The target is a DUF7344 domain-containing protein from Haloarculaceae: MDGERGRREIERVLADRRRRYLLYCLHLHSTPQPLPDIADQVTVWETSDPATERLDERLEIYLSLYHDHLPELVEAGVVTYRQTEDDVDWDGRVTPERLDSRLERRLCEELDALLDAETCTFDCDDGGDIEP

The starting design is a minibinder of 63 residues: SDEFIIERVGEFLEDFENRSKKKGMSPEELREILEDVLKSAAKRFGKDSKVYKEIKKKVEEIL

The predicted pose of the binder on its target:
């Protein structure tokens, strides 16, 4: 029951795109990750613009993560949040058993697509036409 | 907490102001972005909230 309940809870909380993007940041970078840095990366993925030019979007994303999404992820036992440091880390009890293989595959495909879009942009600009 | 959010928003505004100066952002673009910040804050917190009023004060200090 606990394993099945954990899977349903994780699947429910991961239905939201920004929650998924937050977790991708933790996967791709050294943890703990400052919440402002997470918001910057999410802004880039959602808007394709640097976060420094879109304060309104960056701030809205940060507030959304802080007020709307982080509490759900913490309650589900997926991440921990440290208020003083304003940073996020994996919950120490996160296990592969909480993700079924179908969901895991979909998450990997989404992340690969995000990374390919960034890589394609840089590769197209840097791919032999510009200095190393 | 309201105080945490007010402080964090202030840090975002300060960081934004510094970055916009480095990029040479036009006064018109700066104003439009800050006005959009206020619209978003009003939607999230309500125009009558302490949080919104403090954010508005901070934005007006930049403008």
């Amino acid at each position: 029951m606990d394993g099945e309940r954990g899977r349903r809870e994780i699947e429910r909380v991961l239905a939201d795109r920004r929650r998924r993007y937050l977790l991708y940041c933790l996967h791709l970078h050294s943890t703990p990750q400052p919440l402002p840095d997470i918001a910057d990366q999410v802004t880039v993925w959602e808007t394709s613009d640097p976060a420094t030019e879109r304060l309104d979007e960056r701030l809205e994303i940060y507030l959304s993560l802080y007020h709307d999404h982080l509490p759900e992820l913490v309650e589900a036992g997926v991440v921990t949040y440290r208020q003083t440091e304003d940073d996020v880390d994996w919950d120490g009890r996160v296990t592969p058993e909480r993700l079924d293989s179908r969901l895991e595959r979909r998450l990997c495909e989404e992340l690969d697509a995000l990374l390919d879009a960034e890589t394609c942009t840089f590769d197209c600009d840097d791919g032999g036409d510009i200095e190393p | 907490s309201d105080e945490f959010i007010i402080e964090r928003v202030g840090e975002f505004l300060e960081d934004f102001e510094n970055r916009s100066k480095k990029k040479g952002m036009s006064p018109e673009e700066l104003r439009e972005i800050l006005e959009d910040v206020l619209k978003s804050a009003a939607k999230r917190f309500g125009k009558d909230s302490k949080v919104y009023k403090e954010i508005k004060k901070k934005v007006e200090e930049i403008l």

The site is mostly helical. Target residues L55, L59, Y62, L63, Y66 and H67 form a largely nonpolar strip, bordered by charged groups that include E53, D56, R58, D68 and D86. The binder lays its first two helices against this surface. All structures and binding effects described here are inferred by computation, not observed in experiments.

Each round changes the binder and compares the variant with the current lead, which at first is the starting design.

## Round 1: F4K

What happens when lysine replaces the phenylalanine near the start of helix 1?

Result: F4K is predicted to weaken binding greatly. In the current lead, the F4 ring rests against target Y66 and D86. The variant cannot be placed reliably, but a flexible, charged chain is probably a poor substitute for that broad ring.

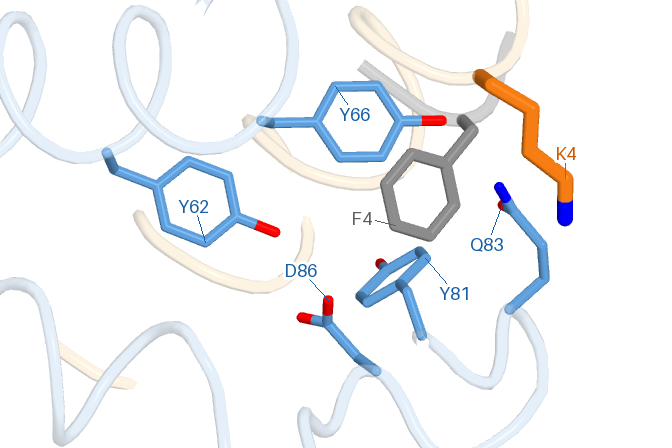
F4K near target Y62, Y66 and D86, with the old side chain gray, the new one orange and target residues blue. Dashes in these pictures mark polar contacts in a single prediction; the text goes by what most predictions agree on, which may be fewer bonds.

## Round 2: D15I + L34W

How does the binder fare with isoleucine in helix 1 and tryptophan in helix 2?

Result: The pair is expected to hurt. Binder D15 forms a salt bridge with target R58, which isoleucine cannot make, while binder L34 only grazes target L55. The new binding geometry is uncertain, and either the lost charge or the added bulk could be responsible.

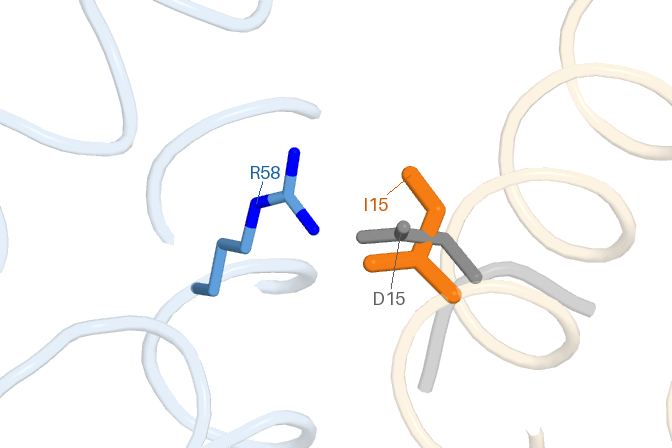
D15I beside target R58, with the variant overlaid on the lead's pose.

## Round 3: R44V

What does valine do in place of this helix 2 arginine?

Result: The calculation disfavors R44V. Binder R44 lies against target L63 and pairs with target D68. No dependable arrangement emerges for the variant, though valine is plausibly too short to cover this patch.

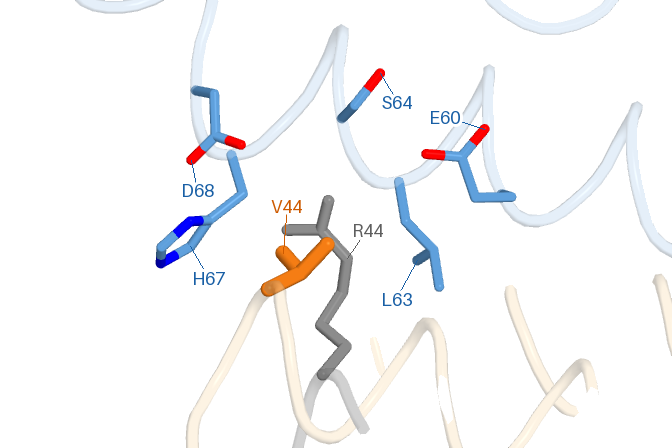
R44V among target E60, L63, S64, H67 and D68.

## Round 4: D15Y + K23Q

What follows when two charged residues in helix 1 become neutral?

Result: Together they are expected to hurt badly. Binder D15 and K23 form salt bridges with target R58 and E53, respectively, and neither replacement has the charge to do so. The variant's placement is unresolved, as is each change's share of the loss.

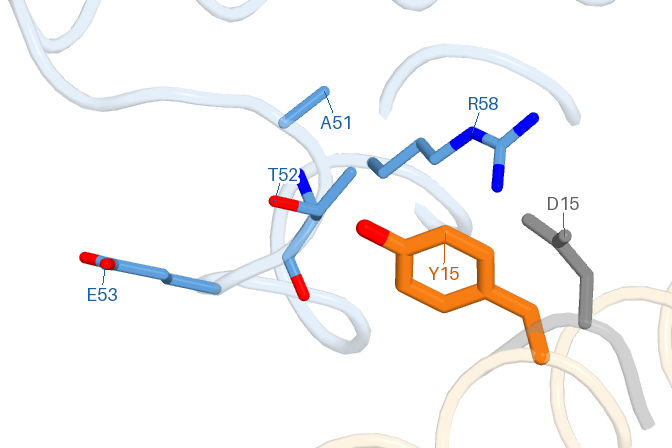
D15Y with target T52, E53 and R58, superimposed on the lead's pose.

## Round 5: F4T

How does threonine compare with phenylalanine at position 4?

Result: F4T is predicted to weaken binding. Its contacts cannot be assigned with confidence. Since both a charged and a small neutral replacement fall short, the ring's packing on target Y66 and D86 is probably what matters.

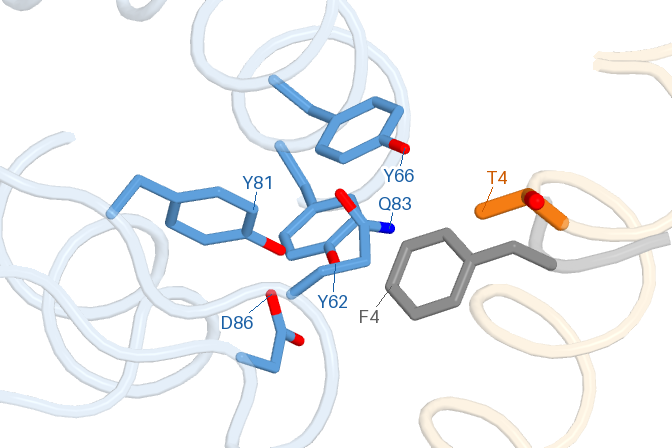
F4T near target Y62, Y66, Q83 and D86.

## Round 6: F16I

What is the effect of trading a ring for isoleucine farther along helix 1?

Result: F16I is predicted to strengthen binding. Both side chains pack against target L55, but nearby contacts shift: binder R19 now meets target L55, and binder V37 moves from target L55 to L59. The smaller residue may let the helices settle more comfortably. F16I is carried forward in the current lead.

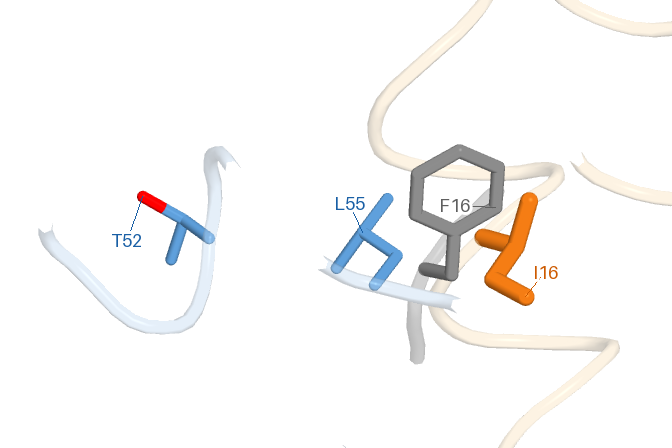
F16I beside target T52 and L55.

## Round 7: R8V

How does the design respond to valine at position 8 of helix 1?

Result: R8V is strongly disfavored by the calculation. Binder R8 packs against target Y62 and D86 and forms a salt bridge with the latter. The variant yields no trustworthy pose, but valine has neither the reach nor the charge for that double role.

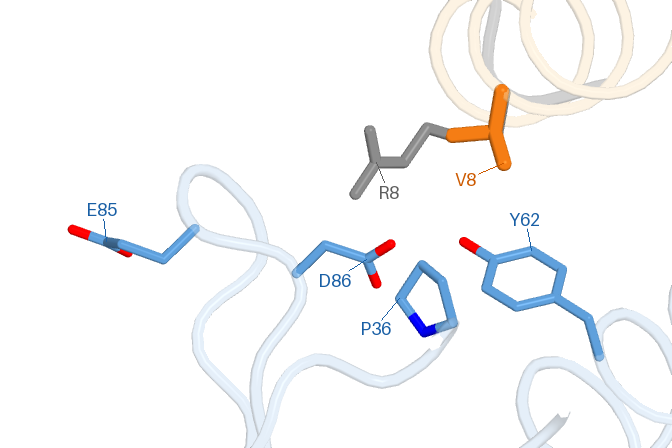
R8V with target P36, Y62, E85 and D86, overlaid on the lead's pose.

## Round 8: D15Y + R19K

What do tyrosine and lysine do on neighboring turns of helix 1?

Result: This combination is predicted to weaken binding sharply. In the current lead, binder D15 pairs with target R58, and binder R19 leans on target T52 and L55. The new contacts are unknown. D15Y is a suspect because it also appears in round 4, but neither round isolates it.

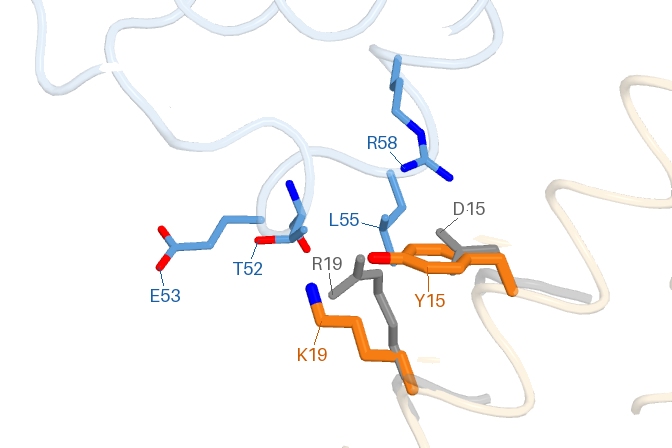
D15Y + R19K with target T52, E53, L55 and R58, laid onto the lead's pose.

## Round 9: S1A + F45L

What comes of alanine at the N-terminus together with leucine in helix 2?

Result: The calculation strongly disfavors the pair. Binder F45 sits against target L63 and H67, whereas leucine only brushes H67. Binder S1 has a faint contact with target Y66, and alanine keeps no steady partner. The lost ring packing is the likelier cause, although the changes are not tested separately.

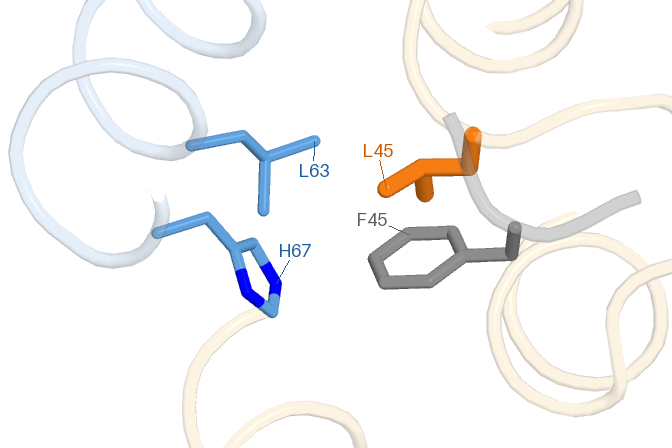
F45L next to target L63 and H67.

## Round 10: V37A

Does trimming this helix 2 valine to alanine make a difference?

Result: V37A is expected to hurt. Binder V37 packs against target D56 and L59, while alanine scarcely reaches L59. Removing two methyl groups probably leaves the interface more loosely filled.

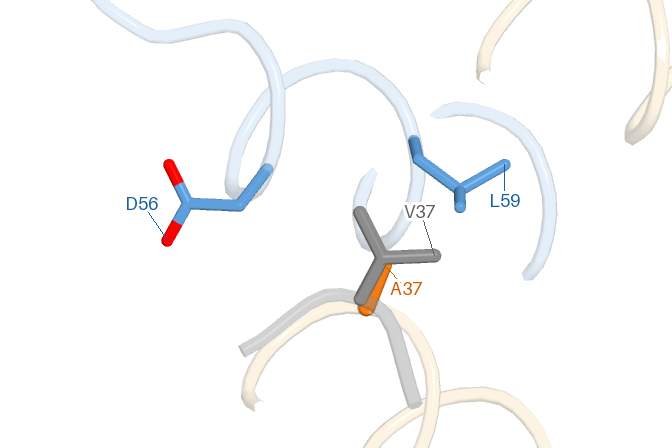
V37A beside target D56 and L59.

## Round 11: R8L

How does leucine perform at position 8?

Result: R8L is predicted to weaken binding greatly. As with valine, the binder's position on the target is uncertain. A longer nonpolar chain does not suffice, which suggests that arginine's charge, its reach toward target D86, or both are important.

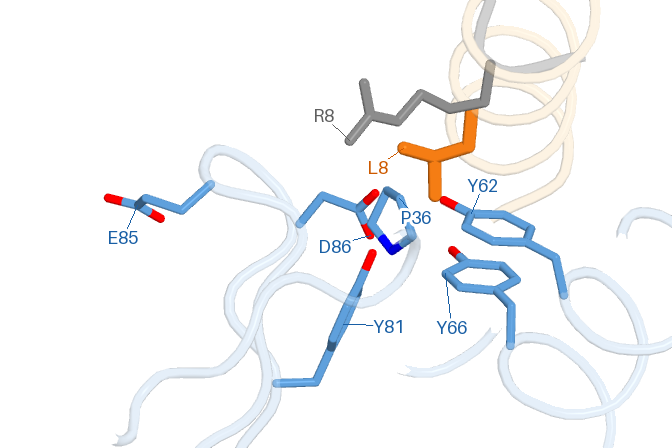
R8L among target P36, Y62, Y66 and D86.

## Round 12: F12V

What happens when valine replaces the phenylalanine in the middle of helix 1?

Result: The change is expected to hurt severely. Binder F12 spans target R58, L59 and Y62. There is no reliable picture of the new interface, but valine is unlikely to fill the same space.

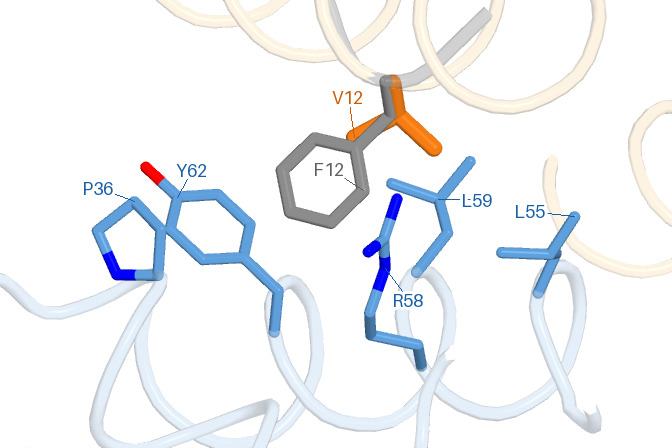
F12V with target R58, L59 and Y62, superimposed on the lead's pose.

## Round 13: F4E + R44K

How do glutamate in helix 1 and lysine in helix 2 fare together?

Result: The pair is heavily disfavored by the calculation. In the current lead, binder F4 touches target Y66, Q83 and D86, and binder R44 engages target L63 and D68. Glutamate removes the ring and could repel target D86, but without a credible pose or separate tests, this round cannot divide the blame.

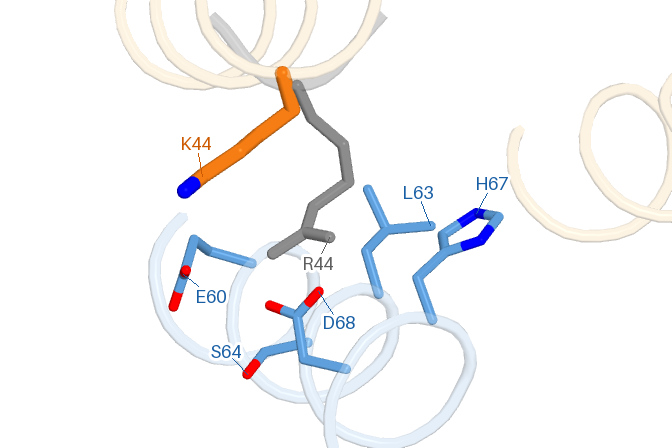
R44K with target L63, H67 and D68, overlaid on the lead's pose.

## Round 14: R44K

What does R44K do on its own?

Result: Alone, it is predicted to weaken binding greatly. The variant's contacts are undetermined, but positive charge near target D68 is evidently not enough. Arginine's longer, flat-ended side chain may fit the surface around target L63 better.

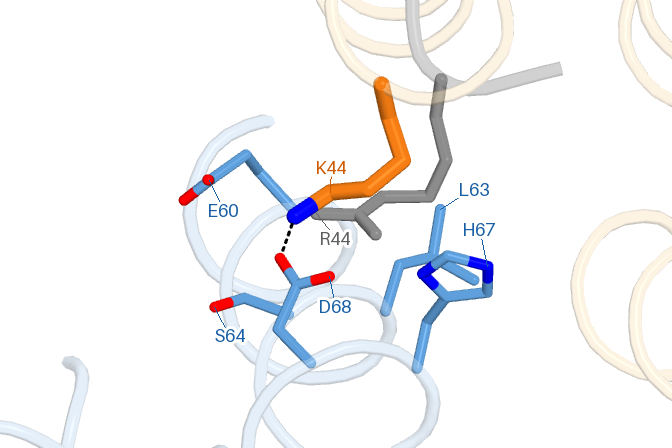
R44K among target E60, L63, S64, H67 and D68.

## Round 15: D15E + R44Y

What follows from a longer acid at position 15 and a tyrosine at position 44?

Result: The pair is predicted to strengthen binding greatly. Binder E15 keeps the salt bridge with target R58. Binder Y44 gives up the bridge with target D68 but packs across target E60, L63, S64, H67 and D68, with a hydrogen bond to E60 and a backbone hydrogen bond to H67.

Elsewhere, binder K43 gains a salt bridge with target E60, binder S1 gains a backbone hydrogen bond to target Q83, and binder I33 replaces V37 against target D56. The ring's broad coverage is a plausible explanation, though neither change is isolated. Both join F16I in the current lead.

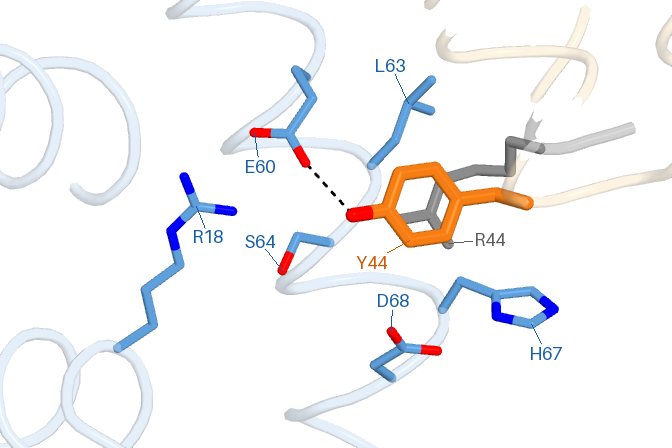
R44Y with target E60, L63, S64, H67 and D68.

## Round 16: Y44F

What is the effect of removing the tyrosine's hydroxyl group?

Result: Predicted binding is about the same, so the current lead keeps Y44. Phenylalanine loses the hydrogen bond to target E60 but retains the packing and the backbone hydrogen bond to target H67. The ring appears to matter more than the hydroxyl.

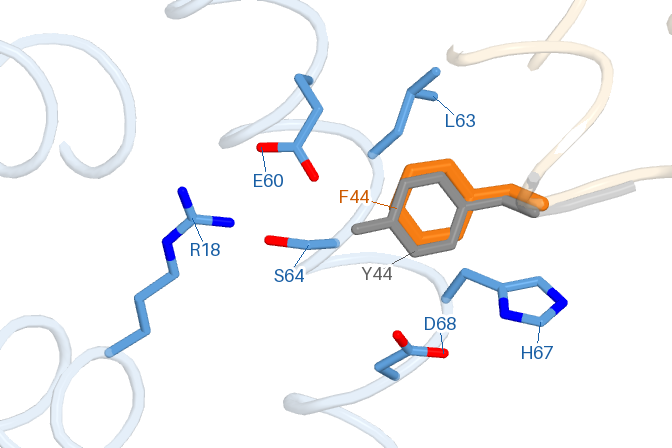
Y44F near target E60, L63, H67 and D68.

## Round 17: E15L

How does leucine compare with glutamate at position 15?

Result: The calculation disfavors E15L. The salt bridge with target R58 disappears, and leucine makes only glancing contact with target L55. Binder R8 also loses its packing against target D86. This single change supports the inference that position 15 benefits from an acid.

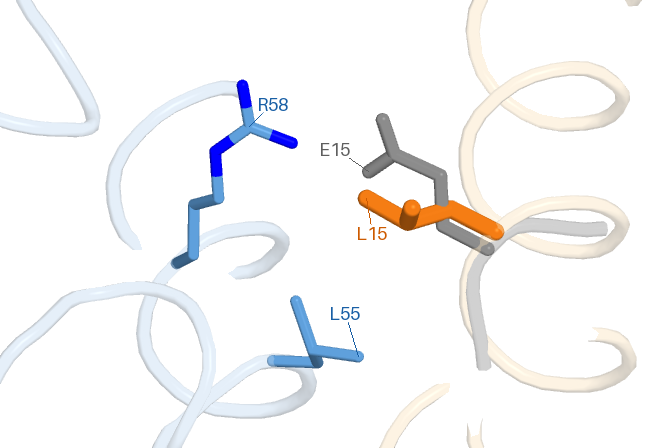
E15L beside target L55 and R58.

## Round 18: R19K

What happens when lysine alone replaces this helix 1 arginine?

Result: R19K is expected to make little difference, and the current lead stays. Both residues hydrogen-bond to the backbone of target T52 and rest on target L55. Lysine adds a salt bridge with target E53 without evident benefit. This tolerance points toward D15Y as the problem in round 8, although the lead has changed since then.

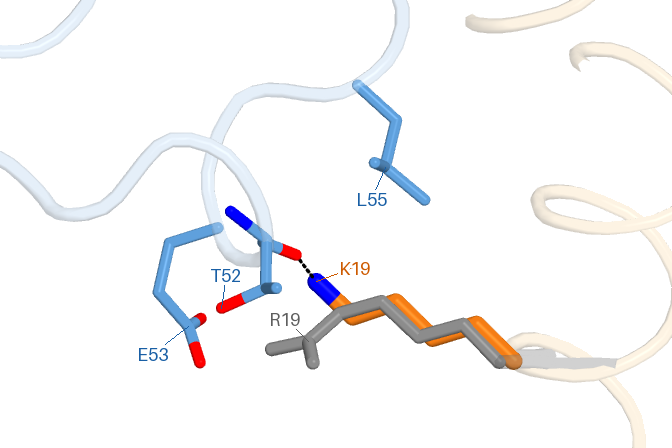
R19K with target T52, E53 and L55.

## Round 19: A41V + Y44F

How do valine and phenylalanine behave together in helix 2?

Result: The calculation shows no clear preference, and neither change is kept. Binder position 41 only skims target L63 as either alanine or valine. Binder F44 again preserves the ring packing without the hydrogen bond to target E60, and binder S1 loses its bond to target Q83 at little apparent cost.

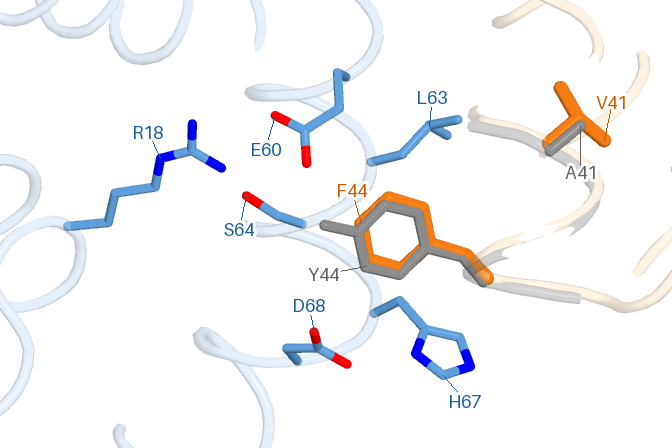
A41V + Y44F near target E60, L63, S64, H67 and D68.

## The best design

The best design overall carries D15E + F16I + R44Y. It is predicted to bind far more strongly than the start, and its interface is modelled with confidence.

Its sequence is: SDEFIIERVGEFLEEIENRSKKKGMSPEELREILEDVLKSAAKYFGKDSKVYKEIKKKVEEIL

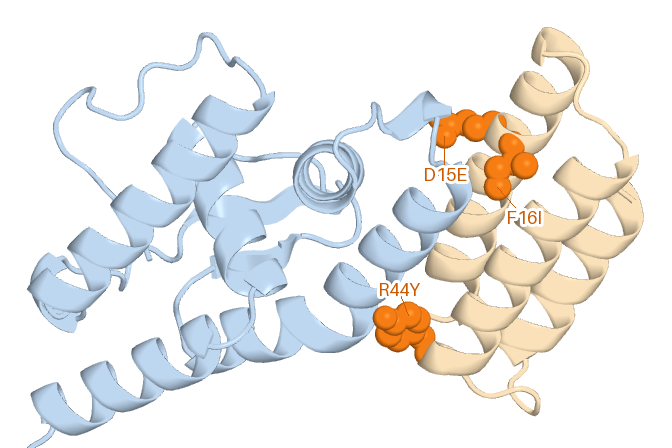
The whole final complex, with the target pale blue, the binder pale orange and the side chains that differ from the start as orange spheres.

## What this target wants

On binder helix 1, the predictions favor phenylalanine at position 4 against target Y66 and at position 12 against target L59 and Y62. At position 16, beside target L55, they prefer isoleucine to phenylalanine. They also favor complementary charges alongside this packing, with binder R8 facing target D86 and an acid at binder position 15 facing target R58.

On helix 2, the favored design has V37 against target L59, F45 against target L63 and H67, and an aromatic ring at position 44 covering the target helix from E60 to D68. Tyrosine and phenylalanine serve about equally there, as do arginine and lysine at binder position 19.

The predictions argue against shrinking binder residues 12 and 37, removing the ring at 4 and probably at 45, putting nonpolar residues at 8 or 15, and using valine or lysine at 44.